# Fitting a nanobody to a DUF4258 domain

How can a binder cover a bulky tryptophan and its aromatic neighbours while also satisfying the acidic side chains and backbone groups around them? That is the problem posed by this site on a DUF4258 domain-containing protein from Planctomycetota. All structures and outcomes here are computed predictions, and none comes from an experiment.

Target, possibly one domain of the full protein: MPFYRYQWTRESEVHLAENGVTPEDFEEVVGDPDWVQSSRTTGRPIAFGATTTGKYLACVYELLDEVTVLPITAYEPDEG

Starting nanobody: QVQLVESGGGLVQPGGSLRLSCAASGFTDKHRIMGWFRQDPGKEREFVAALLWFYDIKAYADSVKGRFTISRDNAKNTLYLQMNNPKPEDTAVYYCARKKGGGGNYDVGSYAYWGQGTQVTVSS

Predicted complex (target, then binder):
């Protein structure tokens, strides 16, 4: 996996915190995901994976360039 | 220990349907990822579909979207591939597989456990 630069903003950090997700959790998943897919509606990548803190997350982001990630949102997926 | 056993292959006519099954044993990992791949003789295995088991999240190769459906039965620990409207180019040996870890869900090299395969032949 590439080394990414993450462009965290106050807004994105607060938004993720509302879902119980830290920047560290997000970066752990996006940097080494189990599963990646594109959002059907926006085309944004969604990375899925486990964190060392015991969460399983879906992380939505944009690639601003080959190495720069803009975090958008993250959440724990519902059981299917 | 870990075993994957495919069944349900056979001859099918274009426009018909066929359902493949993969009985899995030896693992119960909640976050397991399983998939279907297919292979013509002398070629590399090609991604068909994958499923993130617990969350029932699915991905498909573009060539099968809208025609094939991956699903699972938790109680039977069984993965399915429903093949609707098959075409002659869908003829192949179909393999059930379980992902071993990181890497793309489309990438053959990301899968460690494989079944023996089941032949699907779509008559022309």

Numbering runs sequentially along each chain, without an antibody scheme. The target offers D34, W35, V36, Q37, F48, A50 and Y56 on strands, and D32, P33 and P77 through G80 in loops. Each step edits the running best, initially the starting nanobody, in one of its binding loops, CDR1, CDR2 or CDR3.

## Step 1: L52Q

Q: What happens when leucine 52 in CDR2 becomes glutamine?

A: L52Q ranks far worse than the running best and is dropped. The leucine lies against the target's W35, F48 and Y56, whereas the variant cannot be placed reliably. A polar amide probably pays for shedding water among these rings and gains little in return.

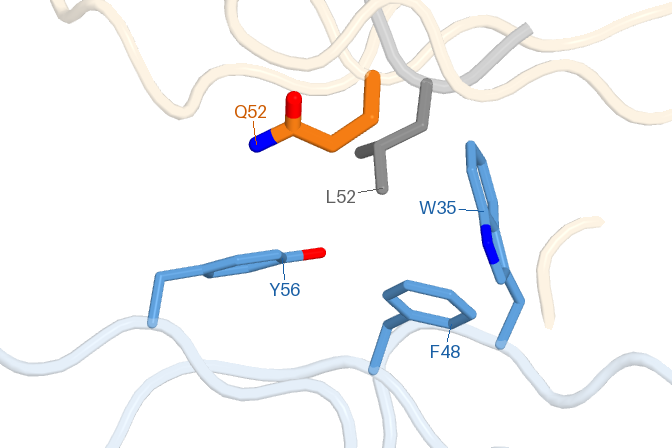
L52Q beside target W35, F48 and Y56, with the old side chain in gray, the new one in orange and target residues in blue. The close-ups each come from a single predicted structure, whose polar contacts are dashed; the discussion ignores those that don't recur across predictions.

## Step 2: F54Y

Q: How does adding a hydroxyl to the binder's F54 affect the ranking?

A: F54Y ranks about the same, so phenylalanine stays. Both versions of this CDR2 residue rest against target E79 and form a backbone-to-backbone hydrogen bond with target G80. Tyrosine adds a hydrogen bond to E79, which may merely replace one made with water.

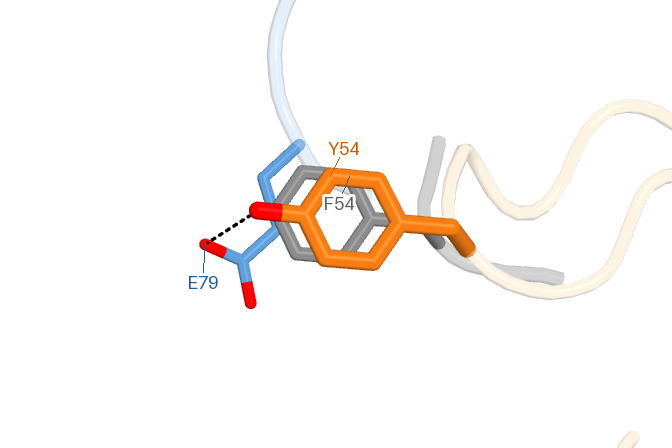
F54Y with target E79.

## Step 3: A59F

Q: What comes of exchanging alanine 59 in CDR2 for phenylalanine?

A: A59F comes out far behind in the prediction and is discarded. Alanine's methyl group touches target W35, and with phenylalanine no dependable pose emerges. Although two aromatic rings can pair well, this space seems too tight for a second one.

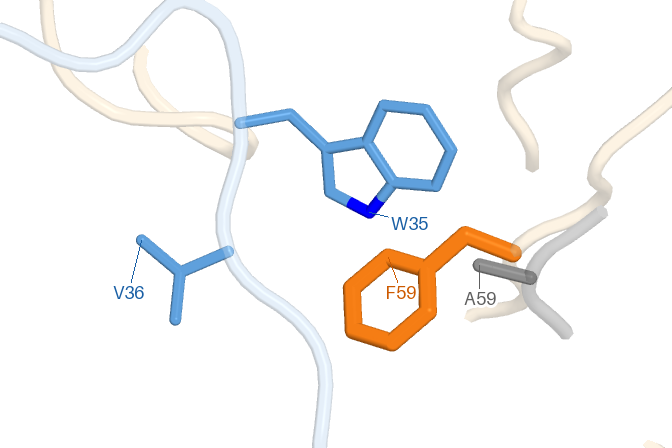
A59F with target W35 and V36.

## Step 4: I33G

Q: What if the binder's I33, in CDR1, loses its side chain?

A: I33G scores below the running best, and isoleucine remains. It sits against target D34 and W35, while the glycine variant's placement is uncertain. Glycine presumably gives up that packing and may also loosen the loop.

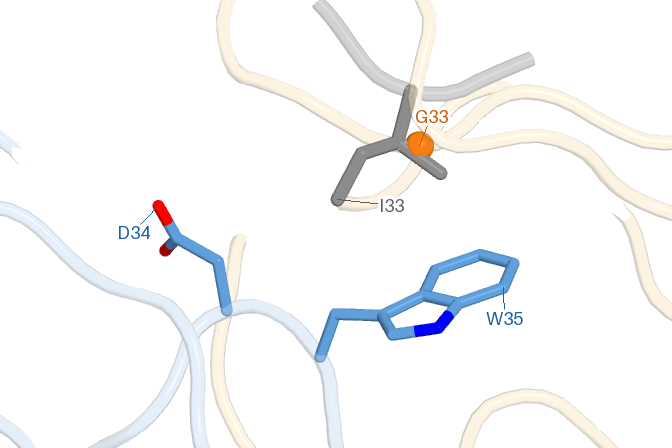
I33G with target D34 and W35.

## Step 5: N105F

Q: How does phenylalanine fare in place of asparagine 105 in CDR3?

A: N105F is expected to reduce affinity sharply and is set aside. The asparagine contacts target W35 and hydrogen-bonds to the backbone of target V36. The variant has no trustworthy pose, but a phenyl ring cannot form such a bond and may be too bulky here.

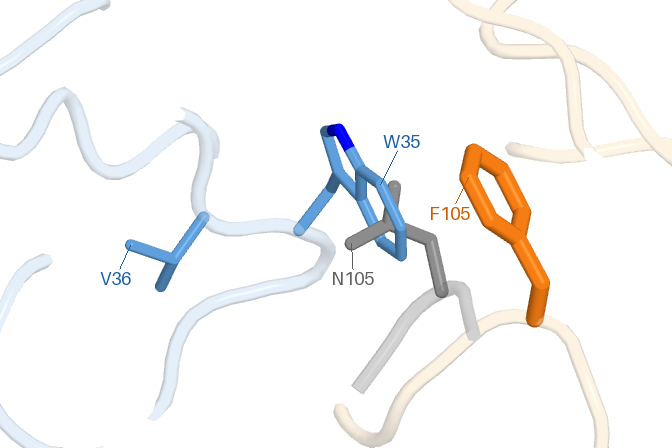
N105F with target W35 and V36.

## Step 6: L52Y

Q: What does an aromatic tyrosine do at binder position 52?

A: L52Y scores far below the running best, so leucine stays. Its contacts with target W35, F48 and Y56 give way to a complex too uncertain to interpret. A plausible reading is that the larger, rigid tyrosine does not fit where leucine does.

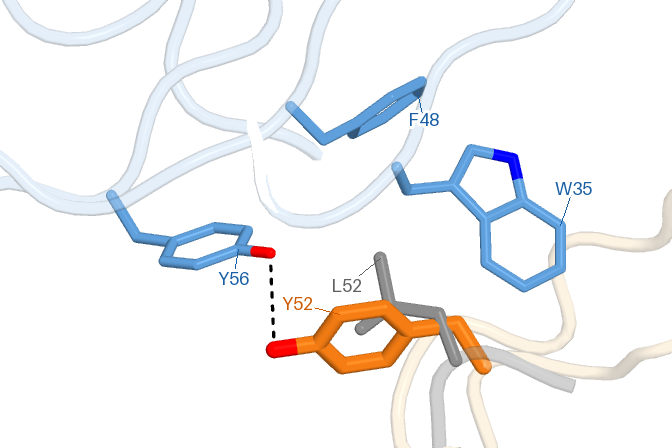
L52Y with target W35, F48 and Y56.

## Step 7: K58R

Q: What follows from swapping lysine 58 in CDR2 for arginine?

A: K58R comes out roughly level and is not adopted. Lysine only grazes target W35 and Q37, and arginine just brushes W35. Keeping the same charge at the fringe of the interface probably changes little.

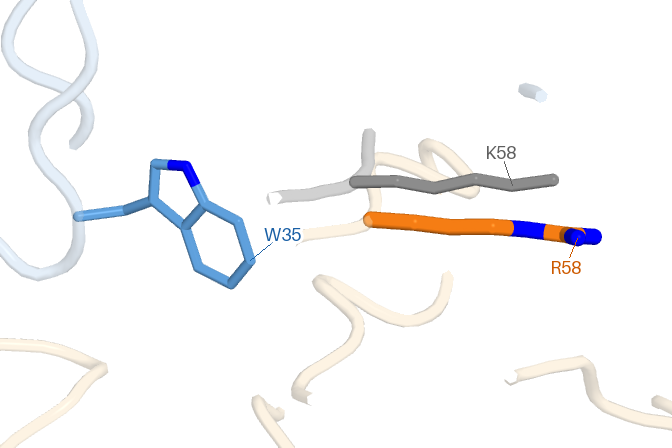
K58R with target W35.

## Step 8: I57L

Q: How does leucine compare with its isomer at position 57 in CDR2?

A: I57L leaves the ranking essentially unchanged, and isoleucine is retained. Either side chain lies against target W35 and F48, which suggests that a hydrocarbon of this size serves with either branching pattern.

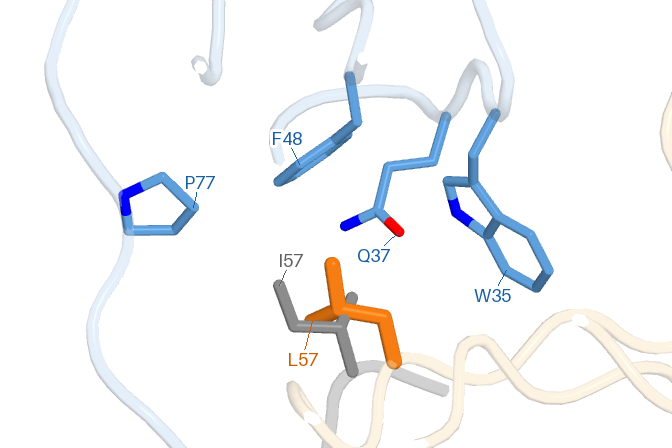
I57L with target W35, Q37, F48 and P77.

## Step 9: G101R

Q: What happens when glycine 101 in CDR3 becomes arginine?

A: G101R ranks better and becomes the running best. Glycine has no consistent contact with the target, while arginine lightly touches the target's D34 and A50. A positive charge near acidic D34 may help, though such faint contacts do not establish the cause.

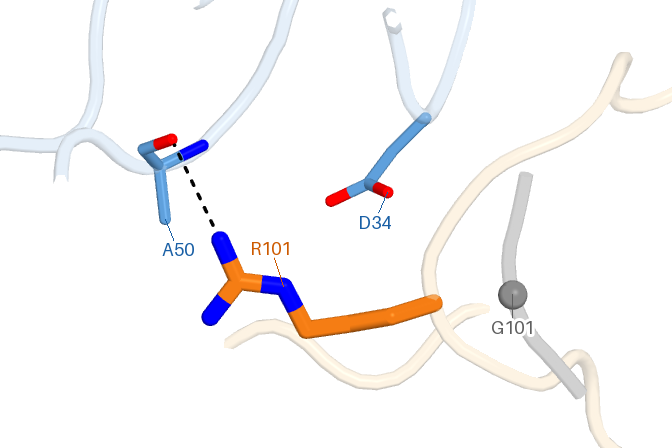
G101R with target D34 and A50.

## Step 10: G102P

Q: With R101 in place, what does proline do at the neighbouring G102?

A: G102P comes out behind in the prediction, so glycine stays. The glycine backbone hydrogen-bonds to target D34, whereas proline rests against target D32 instead. Proline has no backbone NH and restricts the loop's shape, and either feature could account for the lost bond.

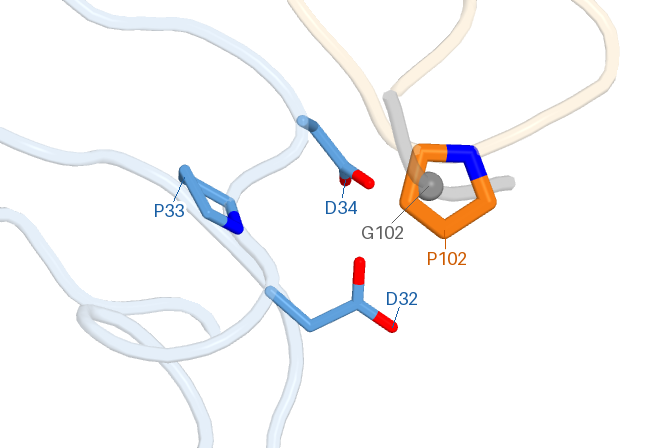
G102P with target D32, P33 and D34.

## Step 11: F54P

Q: How does proline fare at the binder's F54?

A: F54P is predicted to diminish binding and is dropped. Proline still touches target E79, now joined by binder Y55, but the backbone bond to target G80 disappears. Binder D56 also leaves G80, and binder K99 and N105 lose hydrogen bonds to the backbones of target D34 and V36, respectively. Since tyrosine is tolerated here, proline probably distorts CDR2 enough to disturb CDR3 too, although losing the aromatic ring may contribute.

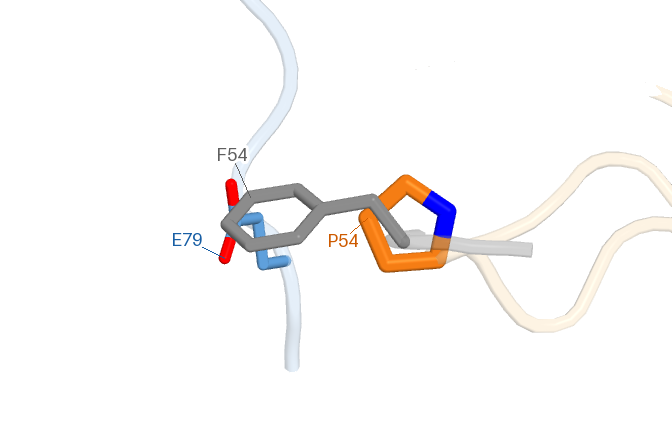
F54P with target E79.

## Step 12: H31I

Q: What comes of replacing histidine 31 in CDR1 with isoleucine?

A: H31I ranks worse, leaving the running best unchanged. Histidine leans on target Y56, but isoleucine finds no lasting partner. Binder R32 takes up contact with Y56 and binder Y55 with target E79, while binder D56 loses target G80. A flat ring may meet Y56 more readily than a branched chain does.

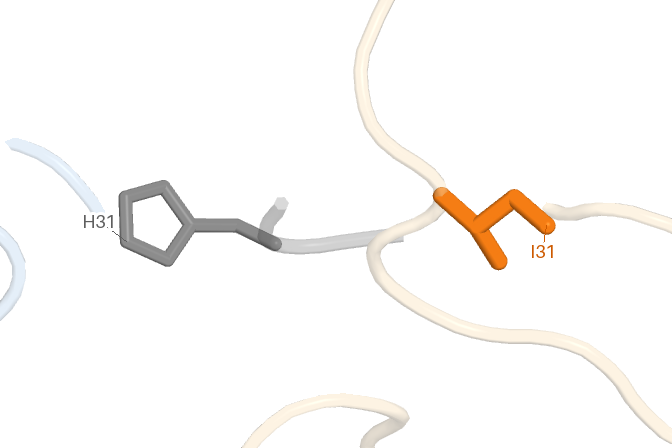
H31I, with the old binder laid onto the new pose and no target residue near enough to draw.

## Step 13: D56T

Q: What if aspartate 56 in CDR2 becomes threonine?

A: D56T scores below the running best and is not kept. Aspartate touches target G80, and the variant cannot be positioned with confidence. That contact does not explain the result, though aspartate may favor a loop shape that threonine does not.

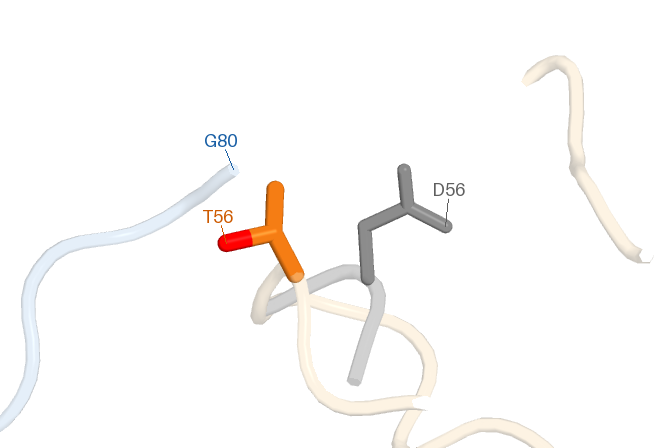
D56T with target G80.

## Step 14: A50H

Q: How does histidine compare with alanine at the binder's position 50?

A: A50H is expected to reduce affinity greatly, so alanine remains. This CDR2 residue sits against target W35, and the variant yields no reliable pose. As at binder position 59, a ring probably crowds a space suited to a methyl group.

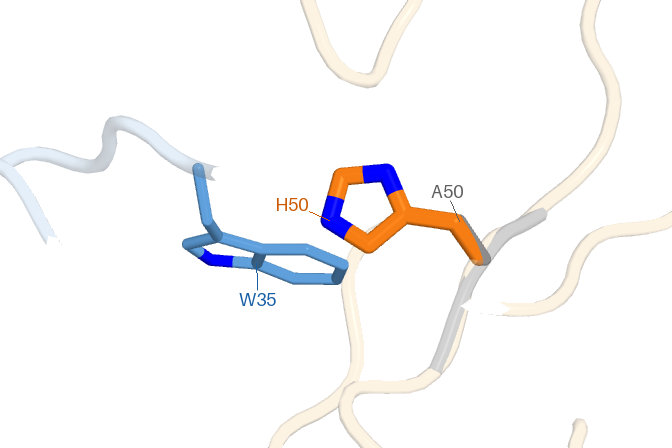
A50H with target W35, the variant laid onto the earlier design's pose.

## Step 15: N105Q

Q: What follows from lengthening the binder's N105 by one methylene group?

A: N105Q comes out far ahead in the prediction and joins G101R in the running best. Glutamine preserves the contact with target W35 and the hydrogen bond to the V36 backbone, and adds a backbone-to-backbone bond with target D34. Nearby, the backbone of binder G103 bonds to target D32, and binder G103 and G104 both form main-chain bonds with target P33. Binder K99 gives up its bond to the D34 backbone.

The longer reach seems to let the amide hold V36 while CDR3 settles along the target's main chain. Together with N105F, this suggests that both polarity and length matter.

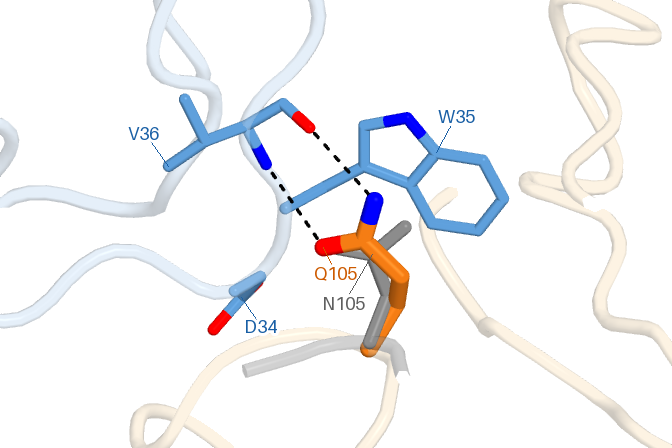
N105Q with target D34, W35 and V36.

## Step 16: H31Y

Q: What does tyrosine do in place of the binder's H31?

A: H31Y scores about level with the running best, which keeps histidine. Tyrosine maintains the contact with target Y56. Binder Y55 trades its own contact with Y56 for a hydrogen bond to the backbone of target P77, and binder I57 reaches target Q37. Set beside H31I, this points to a preference for a flat ring.

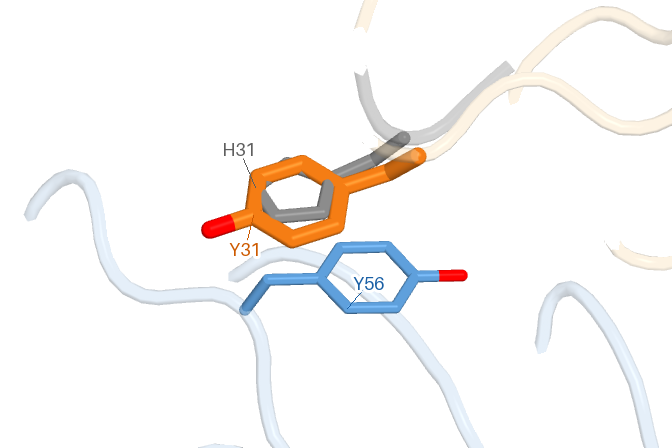
H31Y with target Y56.

## Step 17: L52E

Q: How does glutamate fare at binder position 52?

A: L52E ranks far worse and is discarded. In the running best, leucine lies against target W35 and F48. Glutamate keeps W35, loses F48 and hydrogen-bonds to target Y56. Binder F54 gains contact with target P77, binder Y55 exchanges target Y56 for F48, and binder R101 bonds to the backbone of target A50. These additions apparently cannot repay the cost of placing a charge among aromatic rings on an already acidic target.

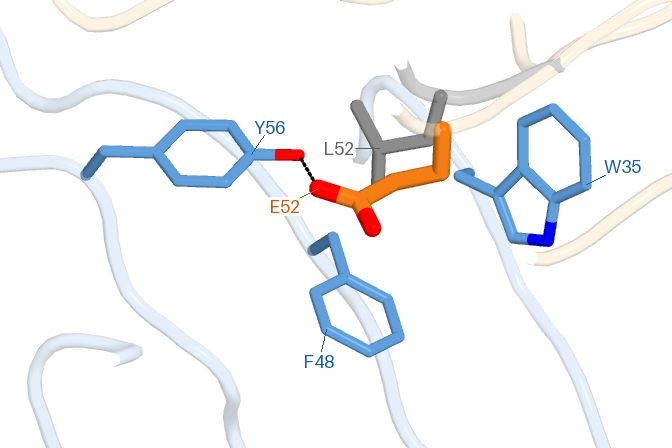
L52E with target W35, F48 and Y56.

## The resulting design: G101R+N105Q

The best design overall is G101R+N105Q, which ranks far better than the starting nanobody. Its interface is predicted with moderate confidence. In this model, binder R101 forms a salt bridge with target D34 and rests against target A50, a closer engagement than at step 9.

Final sequence: QVQLVESGGGLVQPGGSLRLSCAASGFTDKHRIMGWFRQDPGKEREFVAALLWFYDIKAYADSVKGRFTISRDNAKNTLYLQMNNPKPEDTAVYYCARKKRGGGQYDVGSYAYWGQGTQVTVSS

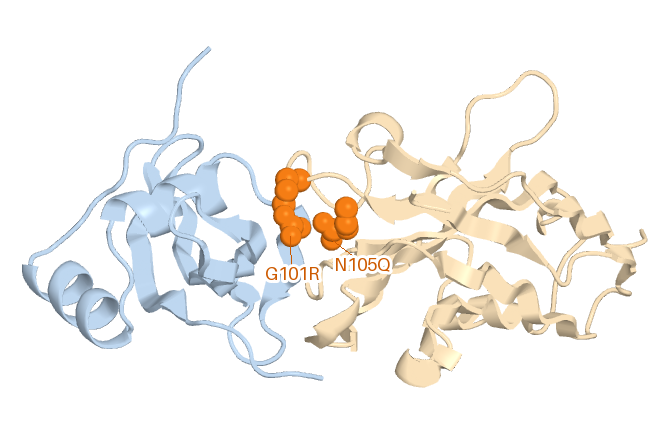
The whole final complex, with the target in pale blue, the binder in pale orange and the side chains of G101R+N105Q as orange spheres.

## What this target wants from a binder

The predictions favor a close fit around target W35, supplied by binder I33, A50, L52, I57 and A59. Positions 50 and 59 appear to need small side chains, 33 benefits from hydrophobic bulk, and 57 accepts isoleucine or leucine. At 52, leucine ranks far above the polar, acidic and aromatic replacements tried.

Around this core, the models favor a flat ring at binder position 31 facing target Y56. Along the target's P77 to G80 loop, they favor phenylalanine or tyrosine at 54 and aspartate over threonine at 56. Binder Y55 also makes contact there but is untested. In CDR3, they prefer arginine at 101 near target D34, glycine over proline at 102, and especially glutamine at 105, with the loop hydrogen-bonded along target D32 to V36.

The edits to avoid, by these predictions, put rings at binder positions 50, 59 or 105, bring polarity or bulk to 52, strip the side chain from 33, or place proline at 54 or 102, where the backbone bonds to the target.